Fitting a Minibinder to a Single-Stranded DNA-Binding Protein

A protein surface that mixes charged, aromatic and small polar side chains poses a difficult chemical problem, because a binder must cover the rings without leaving buried polar groups short of partners. The single-stranded DNA-binding protein from Prevotella presented such a site, spread over several strands and a loop.

The target sequence was: MTTMNQFTVSGNLCADAQIKEFKNTTSKILRIGIFINSSRKVENKTITTSAIFNAERWVKKEEMSSFDFLKKGQLVSIKGFFKAENYTDKDTQKEKTVIKCIATEICPVEKTQRNNEEPEAKEEEQAEK

The 93-residue minibinder began as: GEKKIIAELKDIVSSALELVDFFKKNGMTSEYDKKKFSDPYKEIESAFEKVKKDIGDSKELKKKYNNFSKILKKIGQEGFDSFEEIKKELENQ

Here is the predicted structure of the unmutated complex.
Amino acid sequence: MTTMNQFTVSGNLCADAQIKEFKNTTSKILRIGIFINSSRKVENKTITTSAIFNAERWVKKEEMSSFDFLKKGQLVSIKGFFKAENYTDKDTQKEKTVIKCIATEICPVEKTQRNNEEPEAKEEEQAEK
Amino acid sequence: GEKKIIAELKDIVSSALELVDFFKKNGMTSEYDKKKFSDPYKEIESAFEKVKKDIGDSKELKKKYNNFSKILKKIGQEGFDSFEEIKKELENQ
């Protein structure tokens, strides 16, 4: 029985997408990193932190042109799921856990809100509640 | 010549083993990952089978082709579980 395991994030690409190729096959791994922001309010201030969210997916040769838009700075929305793997590092004999973010959808996001000038950093909406 | 064809067969089989190695080193050993392995593996099988046209009637090439074919099939069936054994078998060819 599978529980819910999904993510949806949006942000700007940190760099052009990277492709890992393999010999004697046309299947590849597409890797992207996006900046994501998290905001919270502390004492009438909005604090925003930024981190890099790395995601990857398998792509086939016939799909590659649909990902040509993935250039540094491109705003995207990514949907996918988390994959956790445990392994033992042979050099250190230590257990390692890797959480990978697998992208199932990567879509461009249009920046069409030029007339919306309200800054996100507006404070004072404190929740006494 | 025959030496080039044998090297080509070994290179193709090696690429399948390198694919398994990449998966294992990156922790990609779940059922999801094994399903993703299948597509590139089938392309490698296709590349291997195309070399069959180049071996003609040579008894030595036929023997080598069959040996490498058995190793390639083993990679697809149990490469994740028997990686080191299969690596040894390939090195002995």

All structures and binding effects described here were predicted by computation, not measured. Each candidate was made from the best design so far, called the parent, and replaced it only if predicted to bind better.

The first candidate carried P40A in helix 2 of the binder, where proline had rested against target T25 and S27. With this mutation, the binder formed a far stronger predicted interaction than the parent did. Alanine touched only T25, but binder Y32 now reached target W58, and binder E43 paired with target K60. Removing the rigid ring may have let the helix settle more favorably. P40A was kept.

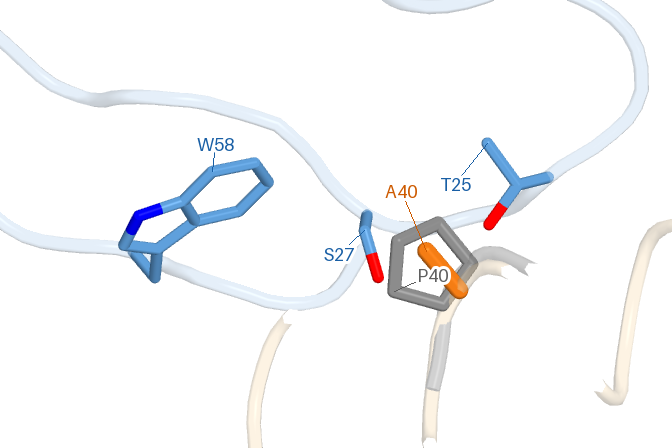
P40A is shown beside target T25, S27 and W58, with the old side chain gray, the new one orange and target residues blue. The close-ups each come from a single predicted structure, whose polar contacts are dashed; only those that persist from model to model count as bonds in the text.

A40E replaced that alanine, which touched target T25, with a long acid. It was predicted to be highly detrimental. Glutamate hydrogen-bonded to target T25 and S27 and met W58, while binder E43 lost its hydrogen bond to T25. The added contacts probably could not repay the cost of crowding a charge into this space.

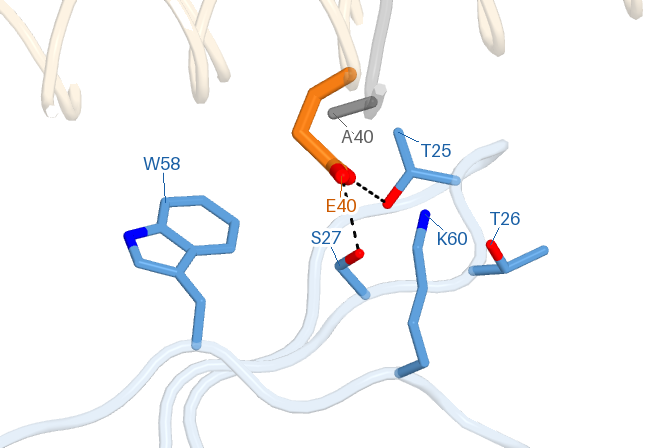
A40E is shown with target T25, T26, S27, W58 and K60.

Next, S30D was examined in the binder's loop, where serine had no lasting contact with the target. Modelled binding was enhanced. Aspartate formed a salt bridge with target K83, the likely source of the gain, and S30D joined the parent.

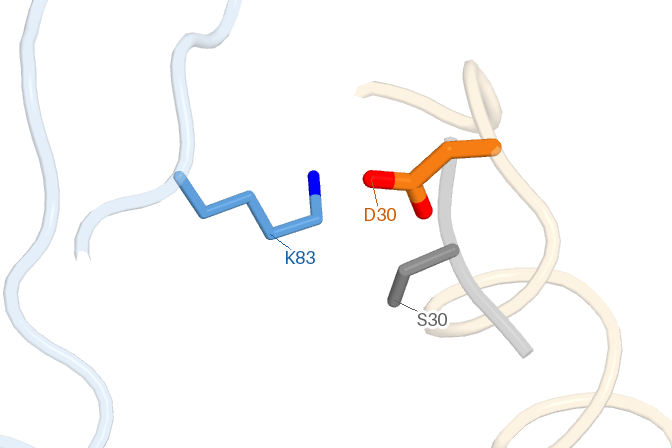
S30D is shown with target K83.

One candidate combined F23V, Y32F and E43F. Binder F23, in helix 1, had touched target W58. In helix 2, Y32 had lain against target W58, F81, K83 and I102, and E43 had bonded to target T25, T26 and K60. Against the parent, predicted binding was far weaker. No reliable bound arrangement emerged, so the loss could not be traced to any one mutation.

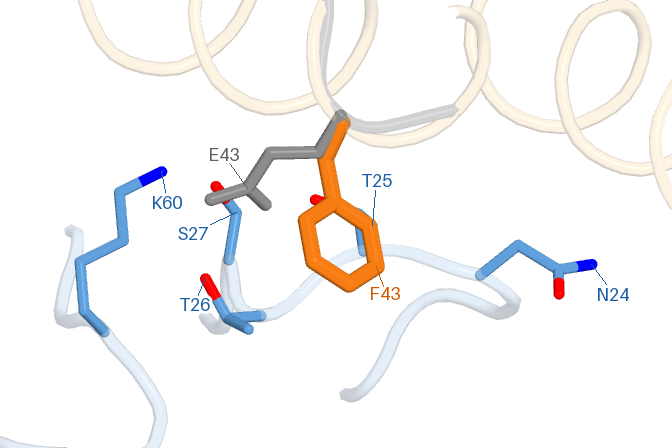
E43F is shown on the parent's pose, near target N24, T25, T26, S27 and K60.

D30N exchanged the loop aspartate paired with target K83 for a neutral amide. For computed binding, this was detrimental. Asparagine still touched K83 but made no salt bridge. Since the two side chains are similar in shape, the comparison suggested that the charge mattered.

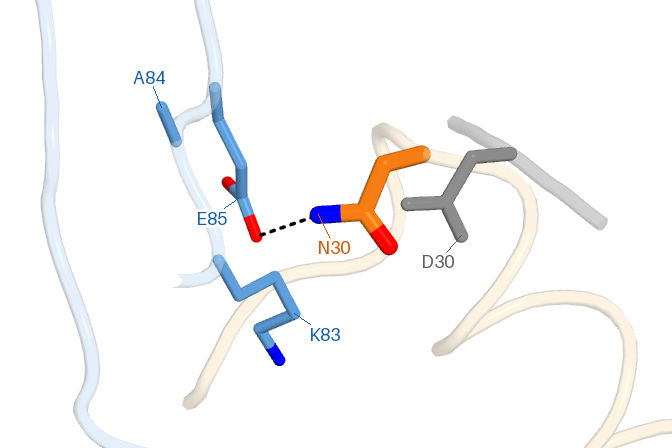
D30N is shown with target K83, A84 and E85.

A40L put a larger hydrocarbon where alanine touched target T25. Carrying it, the binder was expected to bind far more weakly than the parent. Leucine reached target W58 as well, but binder Y32 lost target I102, and binder E43 lost its bonds to target T25 and K60. As with glutamate, bulk here seemed to disturb neighboring contacts.

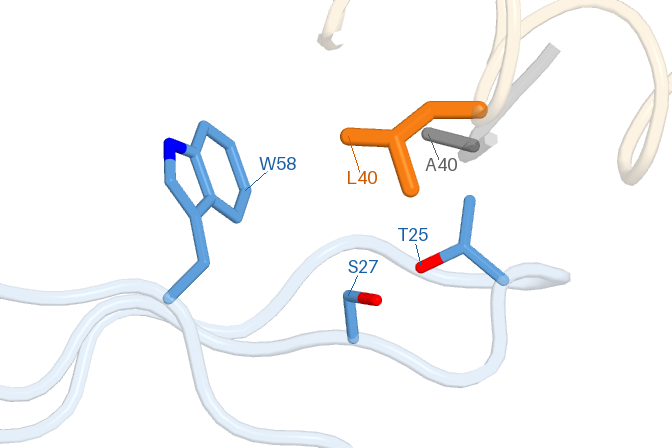
A40L is shown with target T25, S27 and W58.

E43D shortened the helix 2 acid that engaged target T25, T26 and K60. Relative to the parent, it was predicted to be beneficial. Aspartate retained the hydrogen bonds and salt bridge, and the backbone of binder A40 gained a hydrogen bond to target T25. The shorter side chain may have drawn the helix nearer the target loop. E43D was carried forward.

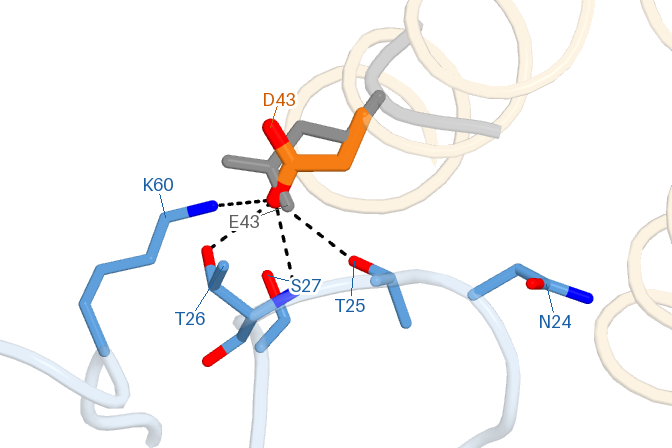
E43D is shown with target N24, T25, T26, S27 and K60.

G27P, D30P and I44L were examined together. In the binder's loop, G27 had grazed target E85 and D30 had paired with target K83, while I44 in helix 2 had touched target N24. Predicted binding was greatly diminished, and the binder could not be placed with confidence. Two prolines may have distorted the loop while removing its acid, but the individual effects were not separated.

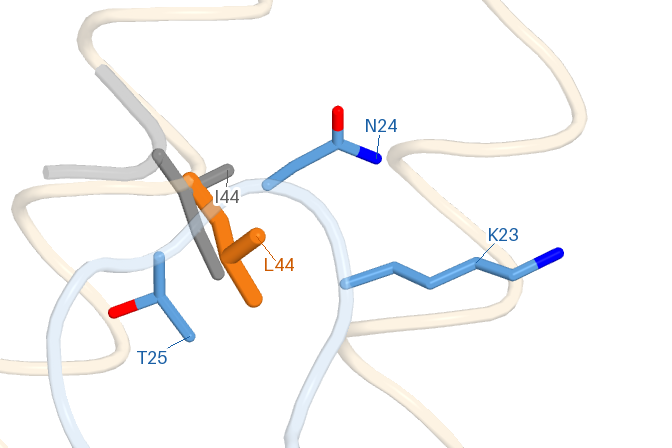
I44L is shown with target K23, N24 and T25.

D33E lengthened a helix 2 acid that paired with target K83 and lay near the like charge of target E85. Compared with the parent, it gave far weaker modelled binding. Glutamate kept both relationships and added packing against K83, so the contacts did not explain the loss.

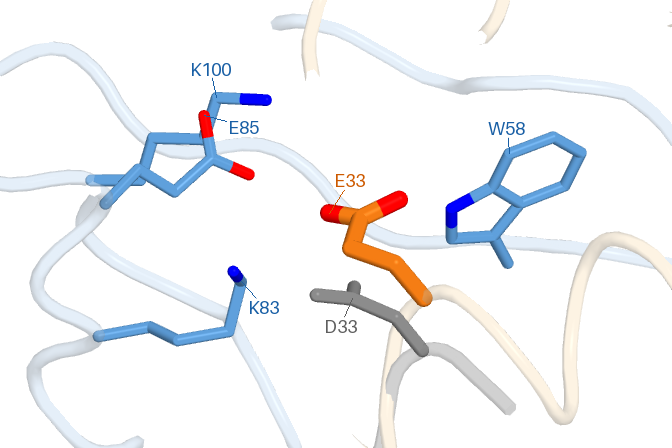
D33E is shown with target W58, K83, E85 and K100.

L19M altered a helix 1 leucine that leaned on target F22. For predicted binding, it was essentially neutral, and the parent stayed. Methionine covered the same ring, although the binder's own F22 lost contact with target I29. Either hydrophobic side chain apparently served.

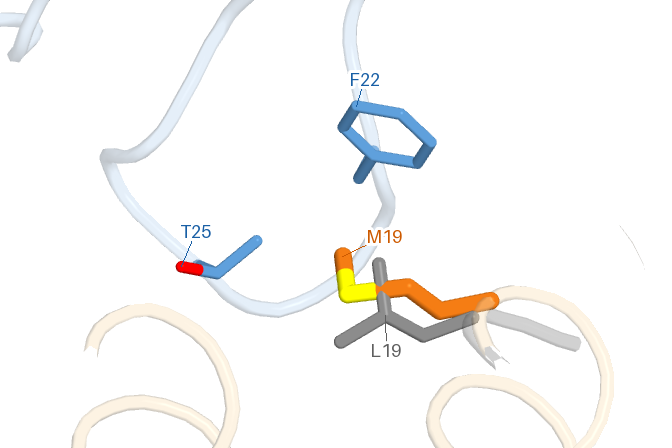
L19M is shown with target F22 and T25.

D30Q replaced the loop acid facing target K83 with a longer amide. The resulting binder formed a weaker computed interaction than the parent. Glutamine lay against K83 and hydrogen-bonded to the backbone of target A84, which seemingly did not make up for the missing salt bridge.

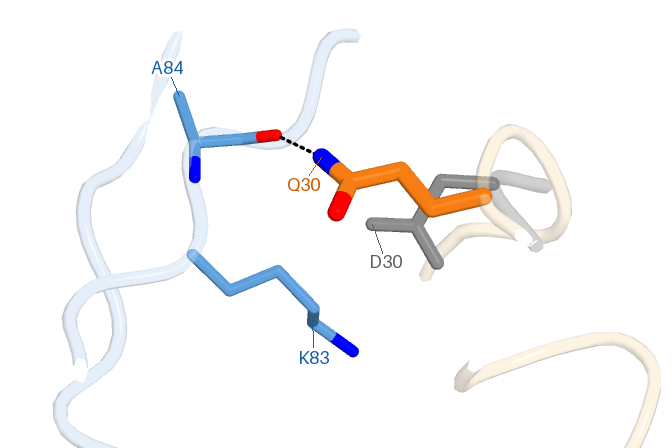
D30Q is shown with target K83 and A84.

G27A added a methyl group where the binder's loop brushed target E85. It was predicted to be about neutral and was not retained. Binder M28 gained contact with target W58, but alanine only skimmed target E85 and Y87, perhaps being too short to pack usefully.

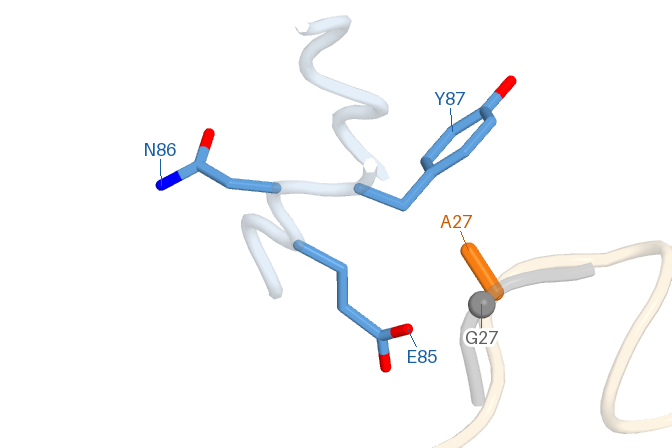
G27A is shown with target E85, N86 and Y87.

Y32N was examined at the helix 2 tyrosine nestled among target W58, F81, K83 and I102. Modelled binding was sharply diminished. Asparagine made no persistent target contact, and binder D30 lost its salt bridge to target K83. The large ring had probably both filled this patch and steadied the adjoining loop.

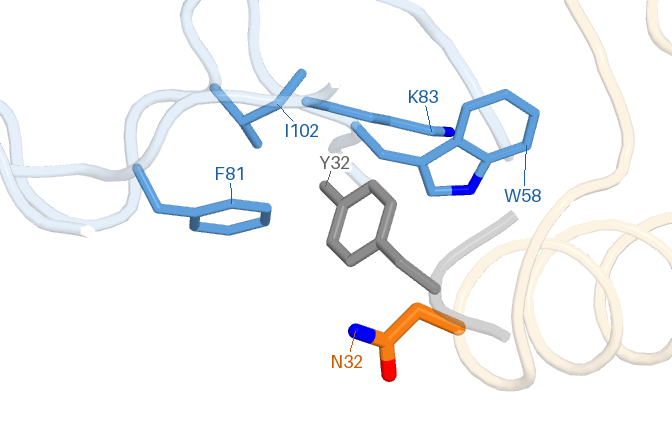
Y32N is shown with target W58, F81, K83 and I102.

Another candidate joined L19I and F23M in helix 1 with G27H in the loop. Leucine had touched target F22, phenylalanine had touched target W58, and glycine had scarcely reached target E85. Against the parent, predicted binding was stronger. Isoleucine and methionine kept their predecessors' partners, while histidine settled on target Y87 and V98. Binder M28 gained target I29 and W58, and binder T29 made a backbone hydrogen bond to target E85, although binder F22 lost target I29 and binder A40 lost its hydrogen bond. Broader loop contact may have helped, but no mutation could take sole credit. All three were kept.

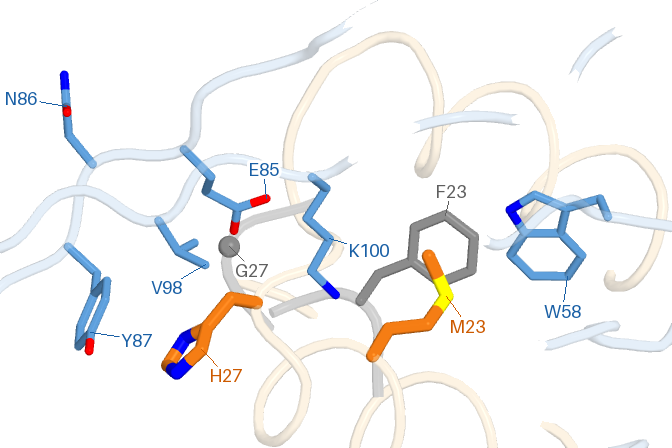
G27H and F23M are shown with target W58, E85, N86, Y87, V98 and K100.

D11E extended the helix 1 acid paired with target K23. For computed binding, it was roughly neutral, leaving the parent in place. Glutamate traded the salt bridge for a hydrogen bond to target N24, apparently an even exchange.

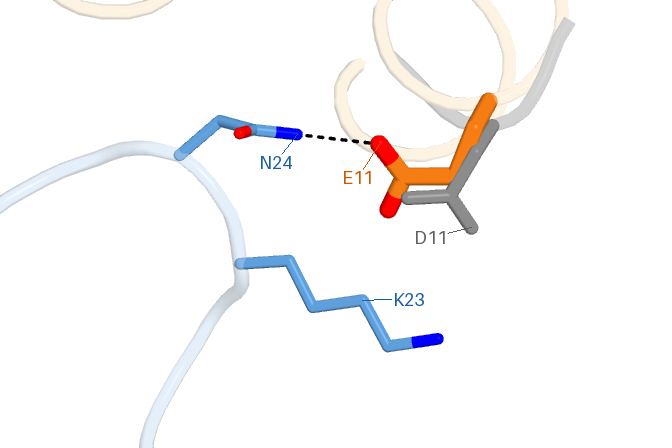
D11E is shown with target K23 and N24.

N26W changed a helix 1 asparagine that hydrogen-bonded to target R31 and, through its backbone, to target K100. Carrying it, the binder about matched the parent in predicted strength, and it was not adopted. Tryptophan preserved the backbone bond and lay against R31, so packing may have offset the lost hydrogen bond.

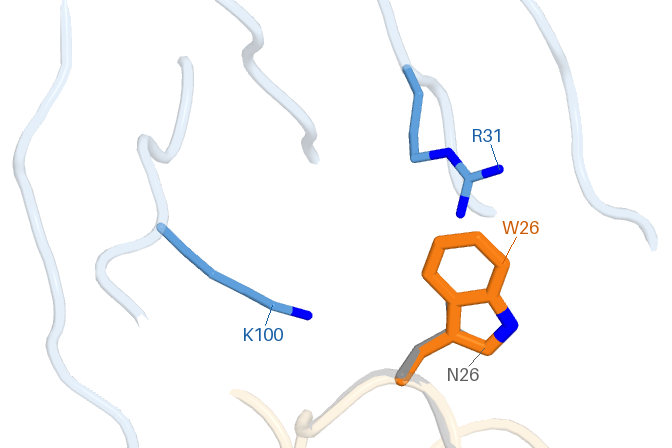
N26W is shown with target R31 and K100.

M28S, D30S and D43E came together. Binder M28 had touched target I29 and W58, D30 had paired with target K83 near E85, and D43 had hydrogen-bonded to target T25 and T26. The combination was predicted to be about neutral and was not kept. Binder S28 made only glancing contacts, and Y32 lost target K83. However, binder S30 touched K83 and made a backbone hydrogen bond to target E85, while binder E43 formed a salt bridge to target K60 that this parent lacked. Gains and losses may have balanced, suggesting that the value of the two aspartates depended on their surroundings.

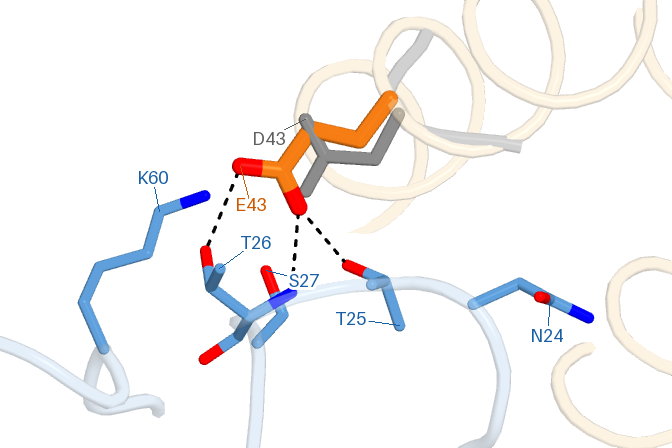
D43E is shown with target N24, T25, T26, S27 and K60.

The best design therefore carried L19I, F23M, G27H, S30D, P40A and E43D. It had a confidently modelled interface and was predicted to bind far better than the starting design.

Its sequence was: GEKKIIAELKDIVSSALEIVDFMKKNHMTDEYDKKKFSDAYKDIESAFEKVKKDIGDSKELKKKYNNFSKILKKIGQEGFDSFEEIKKELENQ

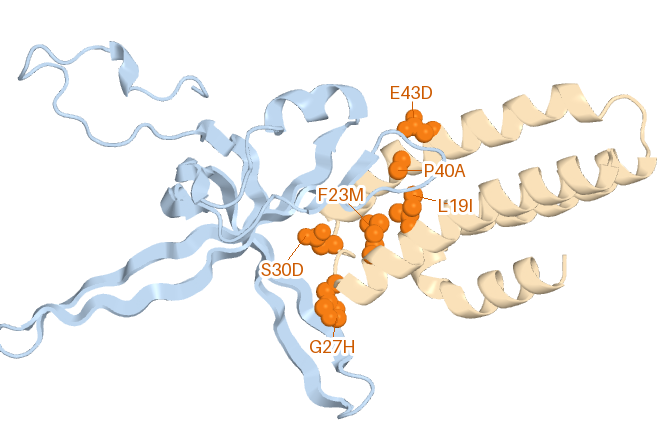
The final complex is shown with the target pale blue, the binder pale orange and side chains that differ from the start as orange spheres.

The predictions most clearly favored tyrosine at binder position 32, covering the target patch around W58, F81 and I102, and a small alanine at position 40, beside target T25. They also favored short acids at binder positions 30 and 33, facing target K83, and at 43, facing target T25 and T26, although the preferences at 30 and 43 appeared conditional. Hydrophobic side chains at binder positions 19 and 23 covered target F22 and W58, and histidine at 27, tested only in combination, extended the interface to target Y87 and V98. In the binder, the predictions argued against proline or bulky residues at 40, a small polar residue at 32, a longer acid at 33 and neutral amides at 30, even where these made new contacts.